Side-chain replacements in a minibinder against an Aspergillaceae protein

The target, annotated as a Tat pathway signal sequence protein: MNRRCLRRQSFYSPALDEIDSTYHLVRFNSSVGYRTPFGGRPSPEVDAAWGTLDHVNVRSISAEQVVRNGGSLDDVRLPEEMGGGYMASDMYTHQLHCLNFLRKATYPEYYASSHGFTDAPHVVRLHMDHCIELLRQSLMCQGDVGLYTFQWLEEYPGPYPRFSTWHKCRNQASIAAWIEQGAIHTPPDYPWPRVPGSVVFPVPDAD

The starting binder, 81 residues long: VKTQDEKREELREDADEFLEILASGRISPKSAILFQFLLQNPDSPAADEFARKLNRLSEEQLEELLKKAPGMSAEEMEDAV

Structure prediction before any mutation:
Amino acid sequence: MNRRCLRRQSFYSPALDEIDSTYHLVRFNSSVGYRTPFGGRPSPEVDAAWGTLDHVNVRSISAEQVVRNGGSLDDVRLPEEMGGGYMASDMYTHQLHCLNFLRKATYPEYYASSHGFTDAPHVVRLHMDHCIELLRQSLMCQGDVGLYTFQWLEEYPGPYPRFSTWHKCRNQASIAAWIEQGAIHTPPDYPWPRVPGSVVFPVPDAD
Amino acid sequence: VKTQDEKREELREDADEFLEILASGRISPKSAILFQFLLQNPDSPAADEFARKLNRLSEEQLEELLKKAPGMSAEEMEDAV
């Protein structure tokens, strides 16, 4: 029953057959001023915490999986040395990567030499705008209609929002395991050779 | 591992979504043809082989095959590539 509900409320993904199909009750800890390993002033410790979440991986998918995903059979293929098939990545990790990129952008002096921030300023701006738009669309697609309430606090004259809220979440550990199970690991400078006979598209002109 | 009947039922459940995506004009002819093939033969290895052969066709050949595919069996589609 849970797997059928998961499939009905999700666009196609091979993960839907493999991840834990149950939803779990989770209480968020996101109140203003809450100390989190993912926030505050930048440090090696904050970056390590994010590093457990935001590493975008490549996986191989079949032609069936491409088509069911609404993709093109002209899309990028993996070389045989990487197992063949079609190159894909999951949106779950990409969204976390985008959020972390935006977090780093709020500390530009600290992250000035970091990956993605050494590009020309207009390229960095385009990357930020992409992250904002992707997350805007993702939040609207999720449509979280959960409620939060307010409380009176001694030092605050108005209602103060309480963000320690209850949610039903997919099993995040199961998702992480699925991502890691399918991850193709390469050296940092792996060139991703173009499979012979691949379709090559022109760069779209100046808009 | 799913049976062919189970996979065929999933594909039928997904068909309305696929038709909506197709109507958007954002589906390539190859993808549309492969979806039609999967409805007849939900075997993923056979679909991979058929897709490889589709990649050798010209745009004109693909457009002609797309017009015919709804009335073809998987065997007829395989013979056409």

The site centred on a target helix bearing A63, E64, V67 and R68, followed by a loop from G70 to D74, with R7, F11 and D17 nearby. The binder's first helix supplied mostly charged partners, its second laid hydrophobic side chains against the target helix, and its third added hydrogen bonds. All structures and outcomes here are predictions, with no binding measurements behind them. Each trial made replacements in the best binder so far, called the baseline.

Trial 1. S31A+F35L was predicted to disfavor complex formation by a wide margin. In the baseline, S31 hydrogen-bonded to the backbone of target G71, and F35 rested on target V67. Alanine has no hydroxyl and leucine offers less surface than a ring, so either could have mattered. The variant had no reliable pose and was dropped.

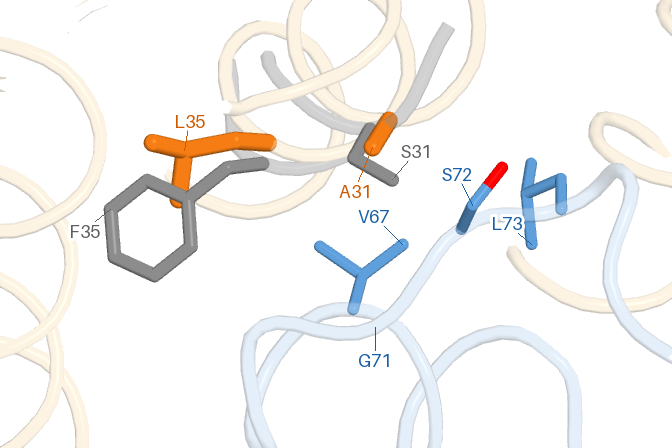
S31A+F35L beside target V67, G71, S72 and L73, with old side chains in gray, new ones in orange and target residues in blue. The close-ups each come from a single predicted structure, whose polar contacts are dashed; the text goes by what most predictions agree on, which may be fewer bonds.

Trial 2. Predicted binding after L11N+A51F was far worse than that of the baseline. L11 had leaned against target R68, while A51 only grazed target A63 and L73. No dependable complex emerged. Asparagine may have been too polar for the first spot, or phenylalanine too bulky for the second.

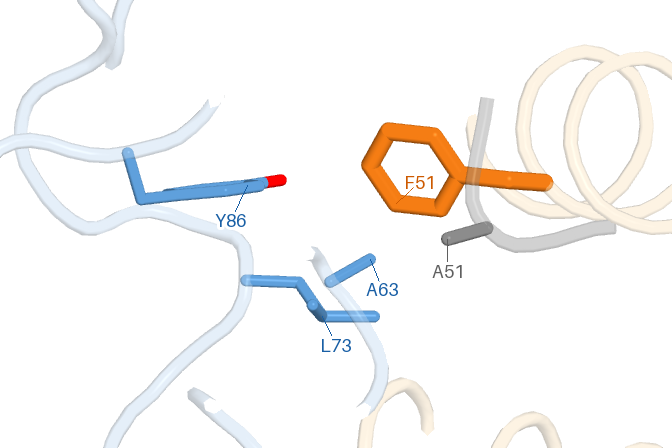
A51F near target A63, L73 and Y86.

Trial 3. D48E strengthened predicted binding and was carried forward. D48 had hydrogen-bonded to the backbone of target A63. E48 kept that bond, added bonds to target S62 and the E64 backbone, and fitted against S62 and A63. The extra methylene apparently gave the carboxylate enough reach to outweigh the like charge of E64 nearby. Binder N55 also gained a hydrogen bond to target Y86.

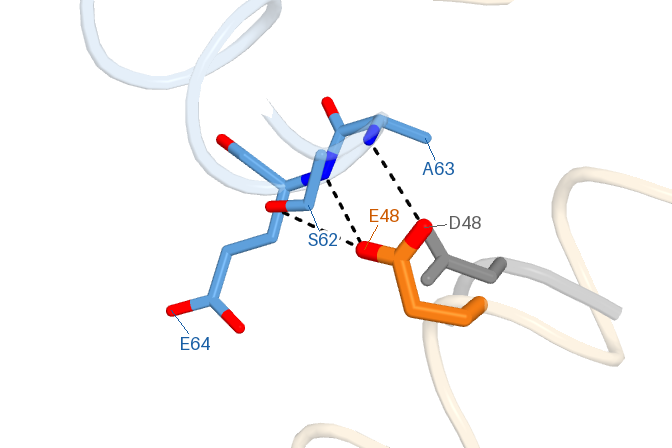
D48E with target S62, A63 and E64.

Trial 4. The E10D variant was predicted to bind less strongly and was discarded. E10 had formed salt bridges with target R7 and R68, whereas D10 held on to R7 alone, suggesting that it was too short to span the arginines. Binder K7 also lost its salt bridge to target E64, although binder K2 settled against target D17.

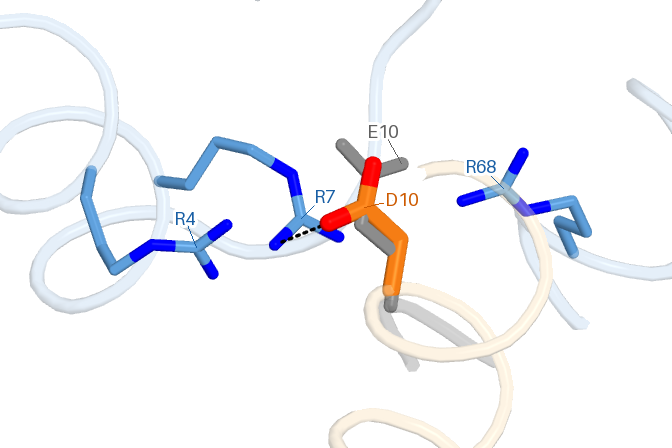
E10D with target R4, R7 and R68.

Trial 5. I21M+A23R favored complex formation in the prediction, and the pair entered the baseline. I21 had lain against target F11, and the longer, more flexible M21 reached target G70 as well. Position 23 made no lasting contact before or after, and binder S31 lost a hydrogen bond to the target L73 backbone. The methionine's reach is a plausible explanation, but neither replacement was tested alone.

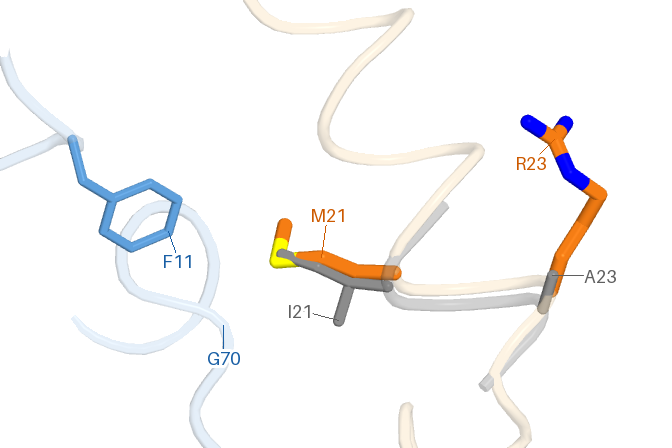
I21M+A23R, with target F11 and G70.

Trial 6. With K2F+E48L, computed binding fell far below the baseline's, and no trustworthy pose remained. K2 had made a salt bridge with target D17, and E48 had hydrogen-bonded along target S62 to E64. Neither hydrophobic substitute can do such polar work, though their shares of the loss could not be separated.

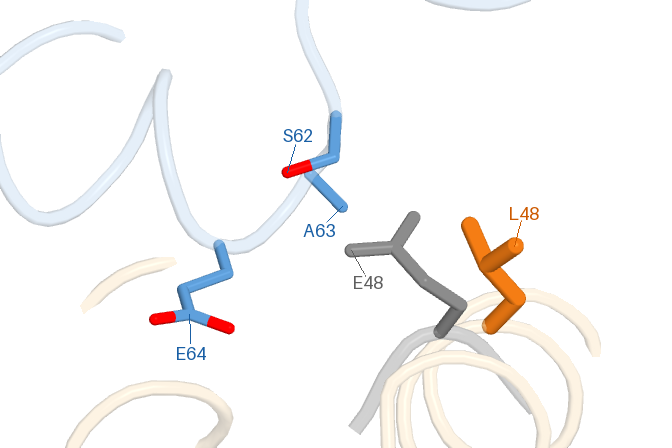
E48L near target S62, A63 and E64, with the variant superimposed on the earlier design's pose.

Trial 7. E10D+F35L greatly weakened predicted binding and left the complex poorly defined. It shortened the acid between target R7 and R68 and removed the ring on target V67. E10D alone had cost less in an earlier baseline, which hints that F35L added to the damage.

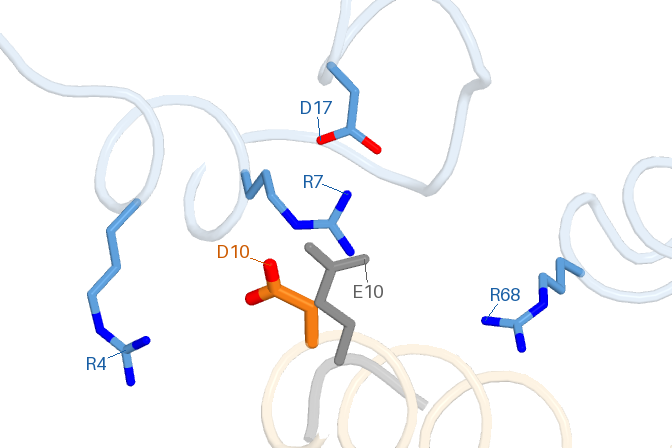
E10D near target R4, R7, D17 and R68.

Trial 8. The E10Q+E48T variant was predicted to bind much less strongly. Glutamine kept the length of E10 but lacked the charge for salt bridges with target R7 and R68. Threonine gave up both the charge and the reach of E48 near target S62. With no credible pose to inspect, either remained a possible cause.

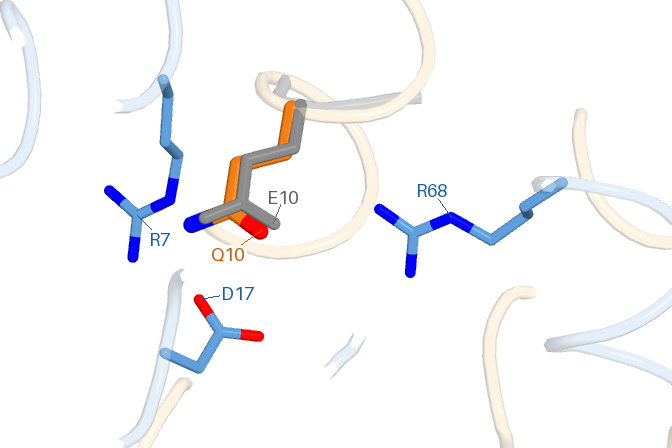
E10Q near target R7, D17 and R68.

Trial 9. F35Y+E63A was computed to favor complex formation, and both replacements were kept. F35 had pressed on target V67, yet Y35 only brushed V67 and R68. Binder position 63, in the fourth helix, had no persistent target contact as either residue. Binder K7 gained packing against target E64, but the contacts did not clearly explain the improvement.

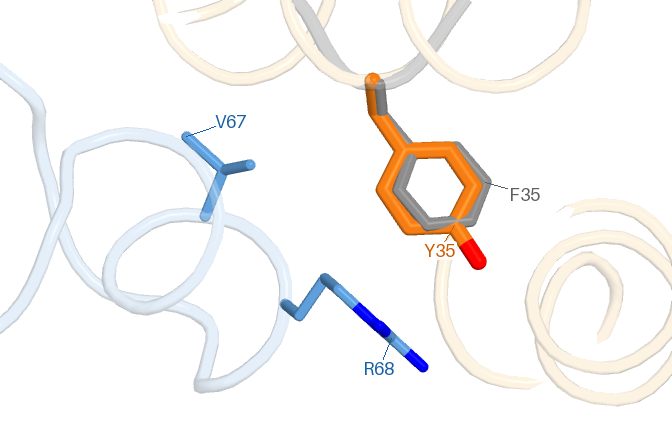
F35Y with target V67 and R68.

Trial 10. Predicted binding after D16E was about level with that of the baseline, so D16 stayed. This position in the first helix did not engage the target with either acid, which presumably left the extra length nothing to act on.

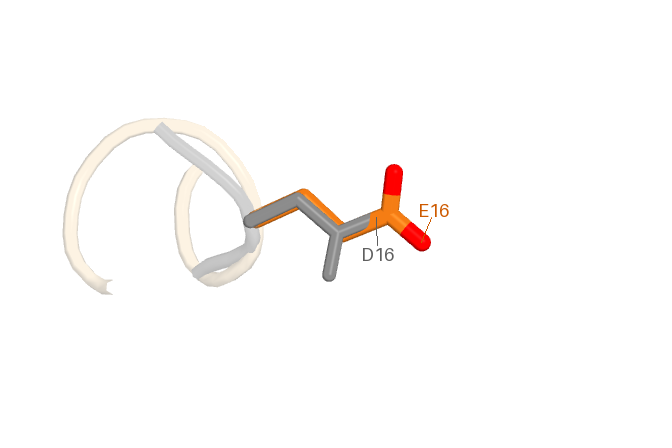
D16E, with no target residue close enough to draw.

Trial 11. Y35M+E48Q sharply weakened modelled binding. M35 sat more closely on target V67 than Y35 had, as did binder F18, but Q48 kept none of the glutamate's hold on target S62 to E64. Binder K7 and S31 also lost packing on target E64 and V67, respectively. A carboxylate may suit the backbone NH groups at a helix start better than an amide does, though Q48 was not tested alone.

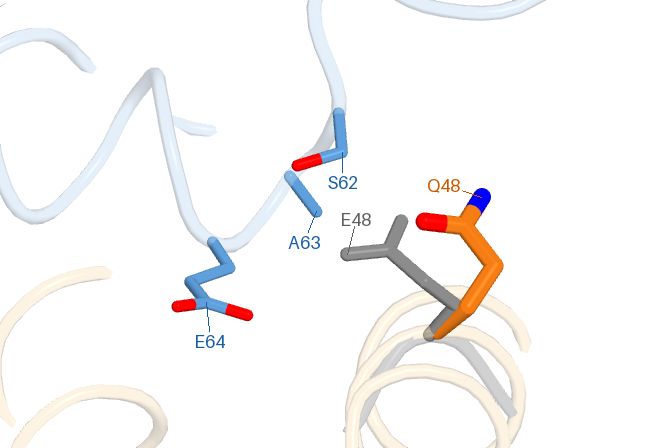
E48Q with target S62, A63 and E64.

Trial 12. The E10W+L34F variant was predicted to bind far less strongly. W10 spread over target R7, Y12, D17 and R68 but gave up the salt bridges of E10. F34 added target E64 to the leucine's partners, A63, V67 and L73. Binder F18 and Y35 closed in on V67, while binder S31 lost that contact and its bond to the target G71 backbone. Broader packing apparently did not repay the lost polar interactions.

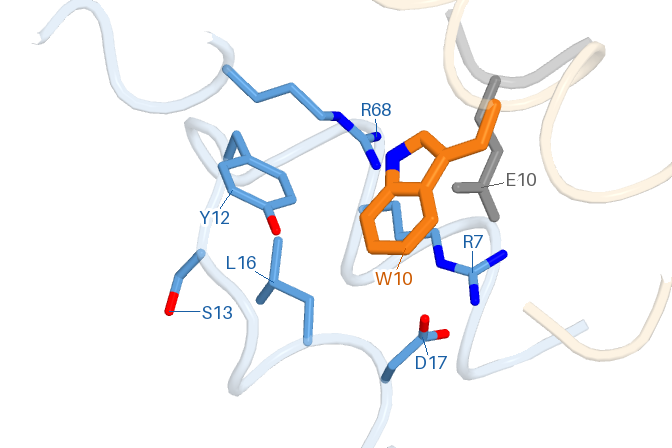
E10W among target R7, Y12, S13, L16, D17 and R68.

Trial 13. F18L+L38K severely disfavored complex formation in the prediction. F18 had only skimmed target V67, and L38 had rested against target E64. Although lysine might in principle pair with that glutamate, no reliable complex formed. Charge at a packing position, or the loss of a ring supporting the binder's fold, could have been responsible.

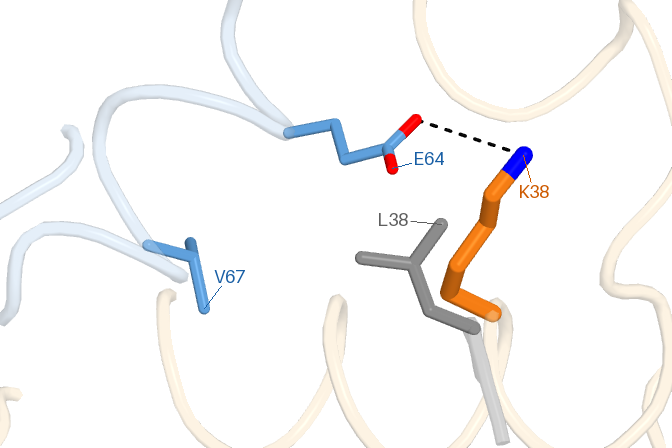
L38K near target E64 and V67.

Trial 14. After D14Y+E48D, predicted binding was much poorer than the baseline's. D14 was only lightly touching target R68 in this baseline, and Y14 made merely glancing contacts with target R7, S10, L16 and R68. D48 fell back to bonding with the target A63 backbone alone, and binder K7 lost its packing on target E64. The reversal at 48 agreed with trial 3, though removing an acid near R68 may also have hurt.

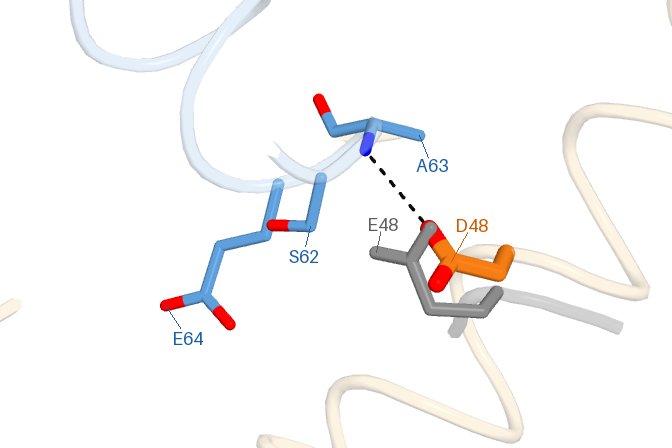
E48D with target S62, A63 and E64.

Trial 15. F18Y+S28N strengthened computed binding, and the variant became the baseline. S28 had hardly reached target S72 and L73, whereas N28 nestled against S72 and hydrogen-bonded to it and to target D74. An amide can both donate and accept hydrogen bonds, which suits this polar loop. Y18, like F18, only grazed target V67. Binder Y35 gained packing on target R68, while binder K7 lost its packing on target E64. N28 offers the clearest explanation, although it was not isolated.

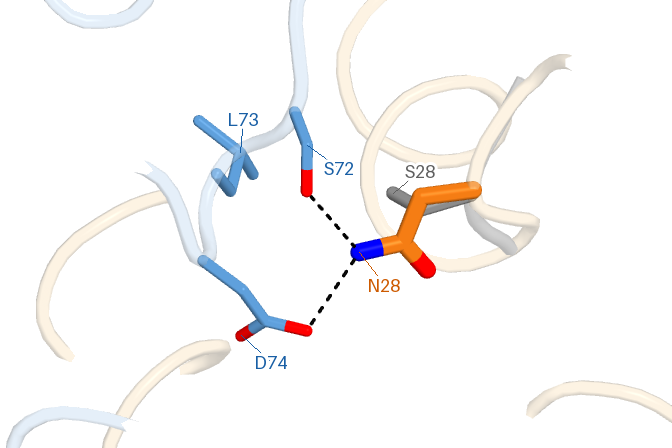
S28N with target S72, L73 and D74.

Trial 16. The K7E+S31Y variant was predicted to bind much more weakly, and its placement was uncertain. K7 had formed a salt bridge with target E64, which a glutamate would be expected to repel. S31 had tucked against target V67 and bonded to the backbone of target G71 and L73, a niche perhaps too tight for tyrosine.

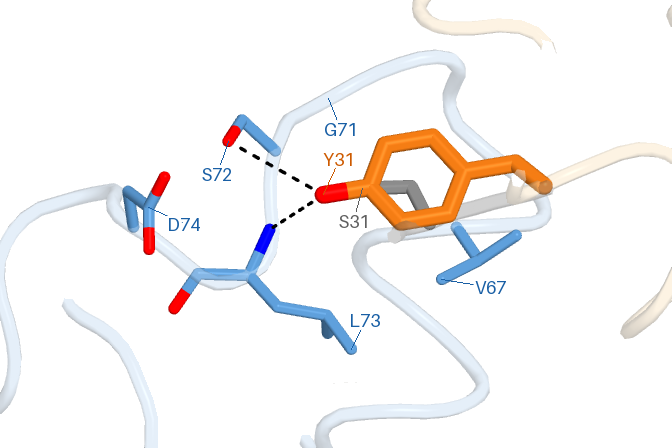
S31Y near target V67, G71, S72, L73 and D74.

Trial 17. Y18H+N28G was computed to disfavor complex formation to a large degree. H18 gained a hydrogen bond to the backbone of target V67, but G28, lacking a side chain, lost the asparagine's grip on target S72 and D74. Binder M21 packed on target G70, and binder K7 came near the like charge of target R68. The result fitted a role for N28 without clearing H18.

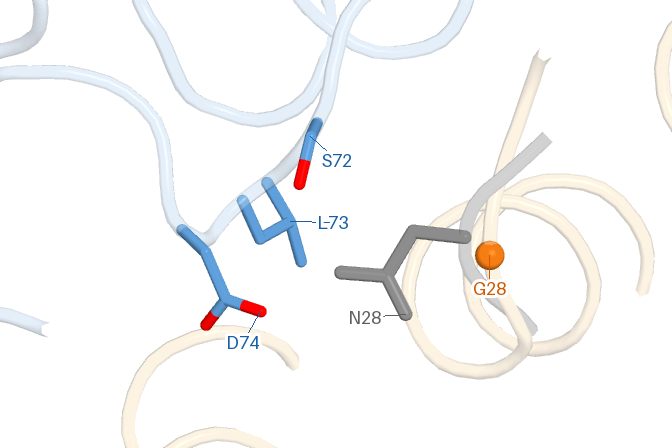
N28G with target S72, L73 and D74.

Trial 18. Predicted binding after L34D was far worse than that of the baseline, with no convincing pose. L34 had filled a hydrophobic patch made of target A63, V67 and L73. Burying a short, charged side chain there would cost hydration and sacrifice packing, the likely reason this single replacement did so much harm.

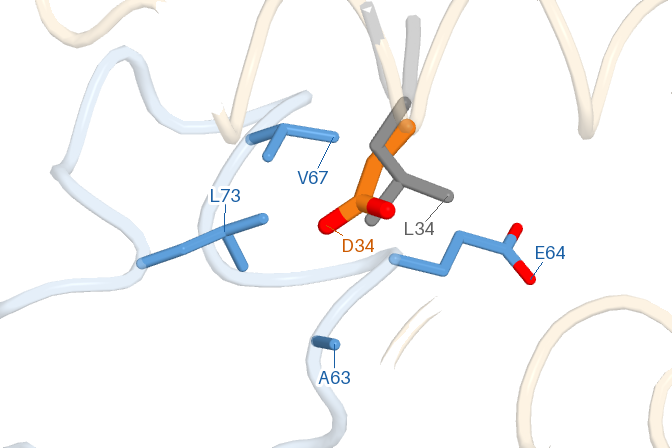
L34D near target A63, E64, V67 and L73, with the variant overlaid on the earlier design's pose.

The best design was the baseline set in trial 15, carrying F18Y+I21M+A23R+S28N+F35Y+D48E+E63A. It had a confidently modelled interface and was predicted to bind far better than the start.

Its sequence: VKTQDEKREELREDADEYLEMLRSGRINPKSAILYQFLLQNPDSPAAEEFARKLNRLSEEQLAELLKKAPGMSAEEMEDAV

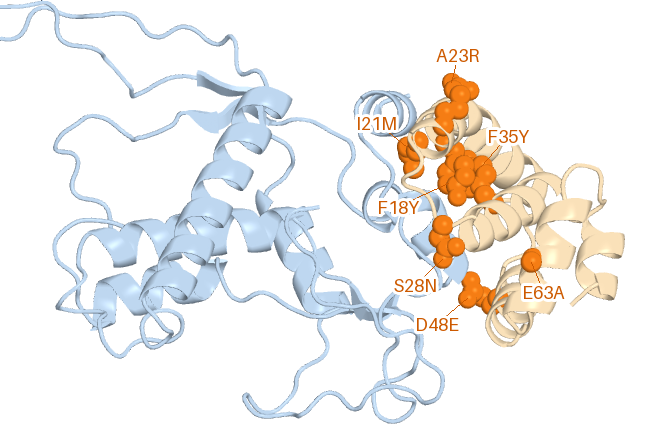
The whole final complex, with the target in pale blue, the binder in pale orange and side chains that differ from the start as orange spheres.

For this target, the predictions favor a hydrophobic centre ringed by polar side chains of the right length. Single replacements gave the firmest evidence: leucine rather than aspartate at binder position 34 on target A63, V67 and L73, glutamate at 10 to span target R7 and R68, and glutamate at 48 to reach target S62 and the adjoining backbone.

Paired replacements suggest, less firmly, that the predictions favor asparagine at binder position 28 for target S72 and D74, serine at 31 against the loop backbone, methionine at 21 on target F11, an aromatic ring at 35 near target V67 and R68, and leucines at 11 and 38. The best design also kept K2, K7, E13, D14 and K30 in salt bridges with target D17, E64, R4, R68 and D74, respectively.

The predictions argue against putting an acid on the hydrophobic patch, shortening or neutralizing the glutamates at 10 and 48, and trading salt bridges or hydrogen bonds for bulk.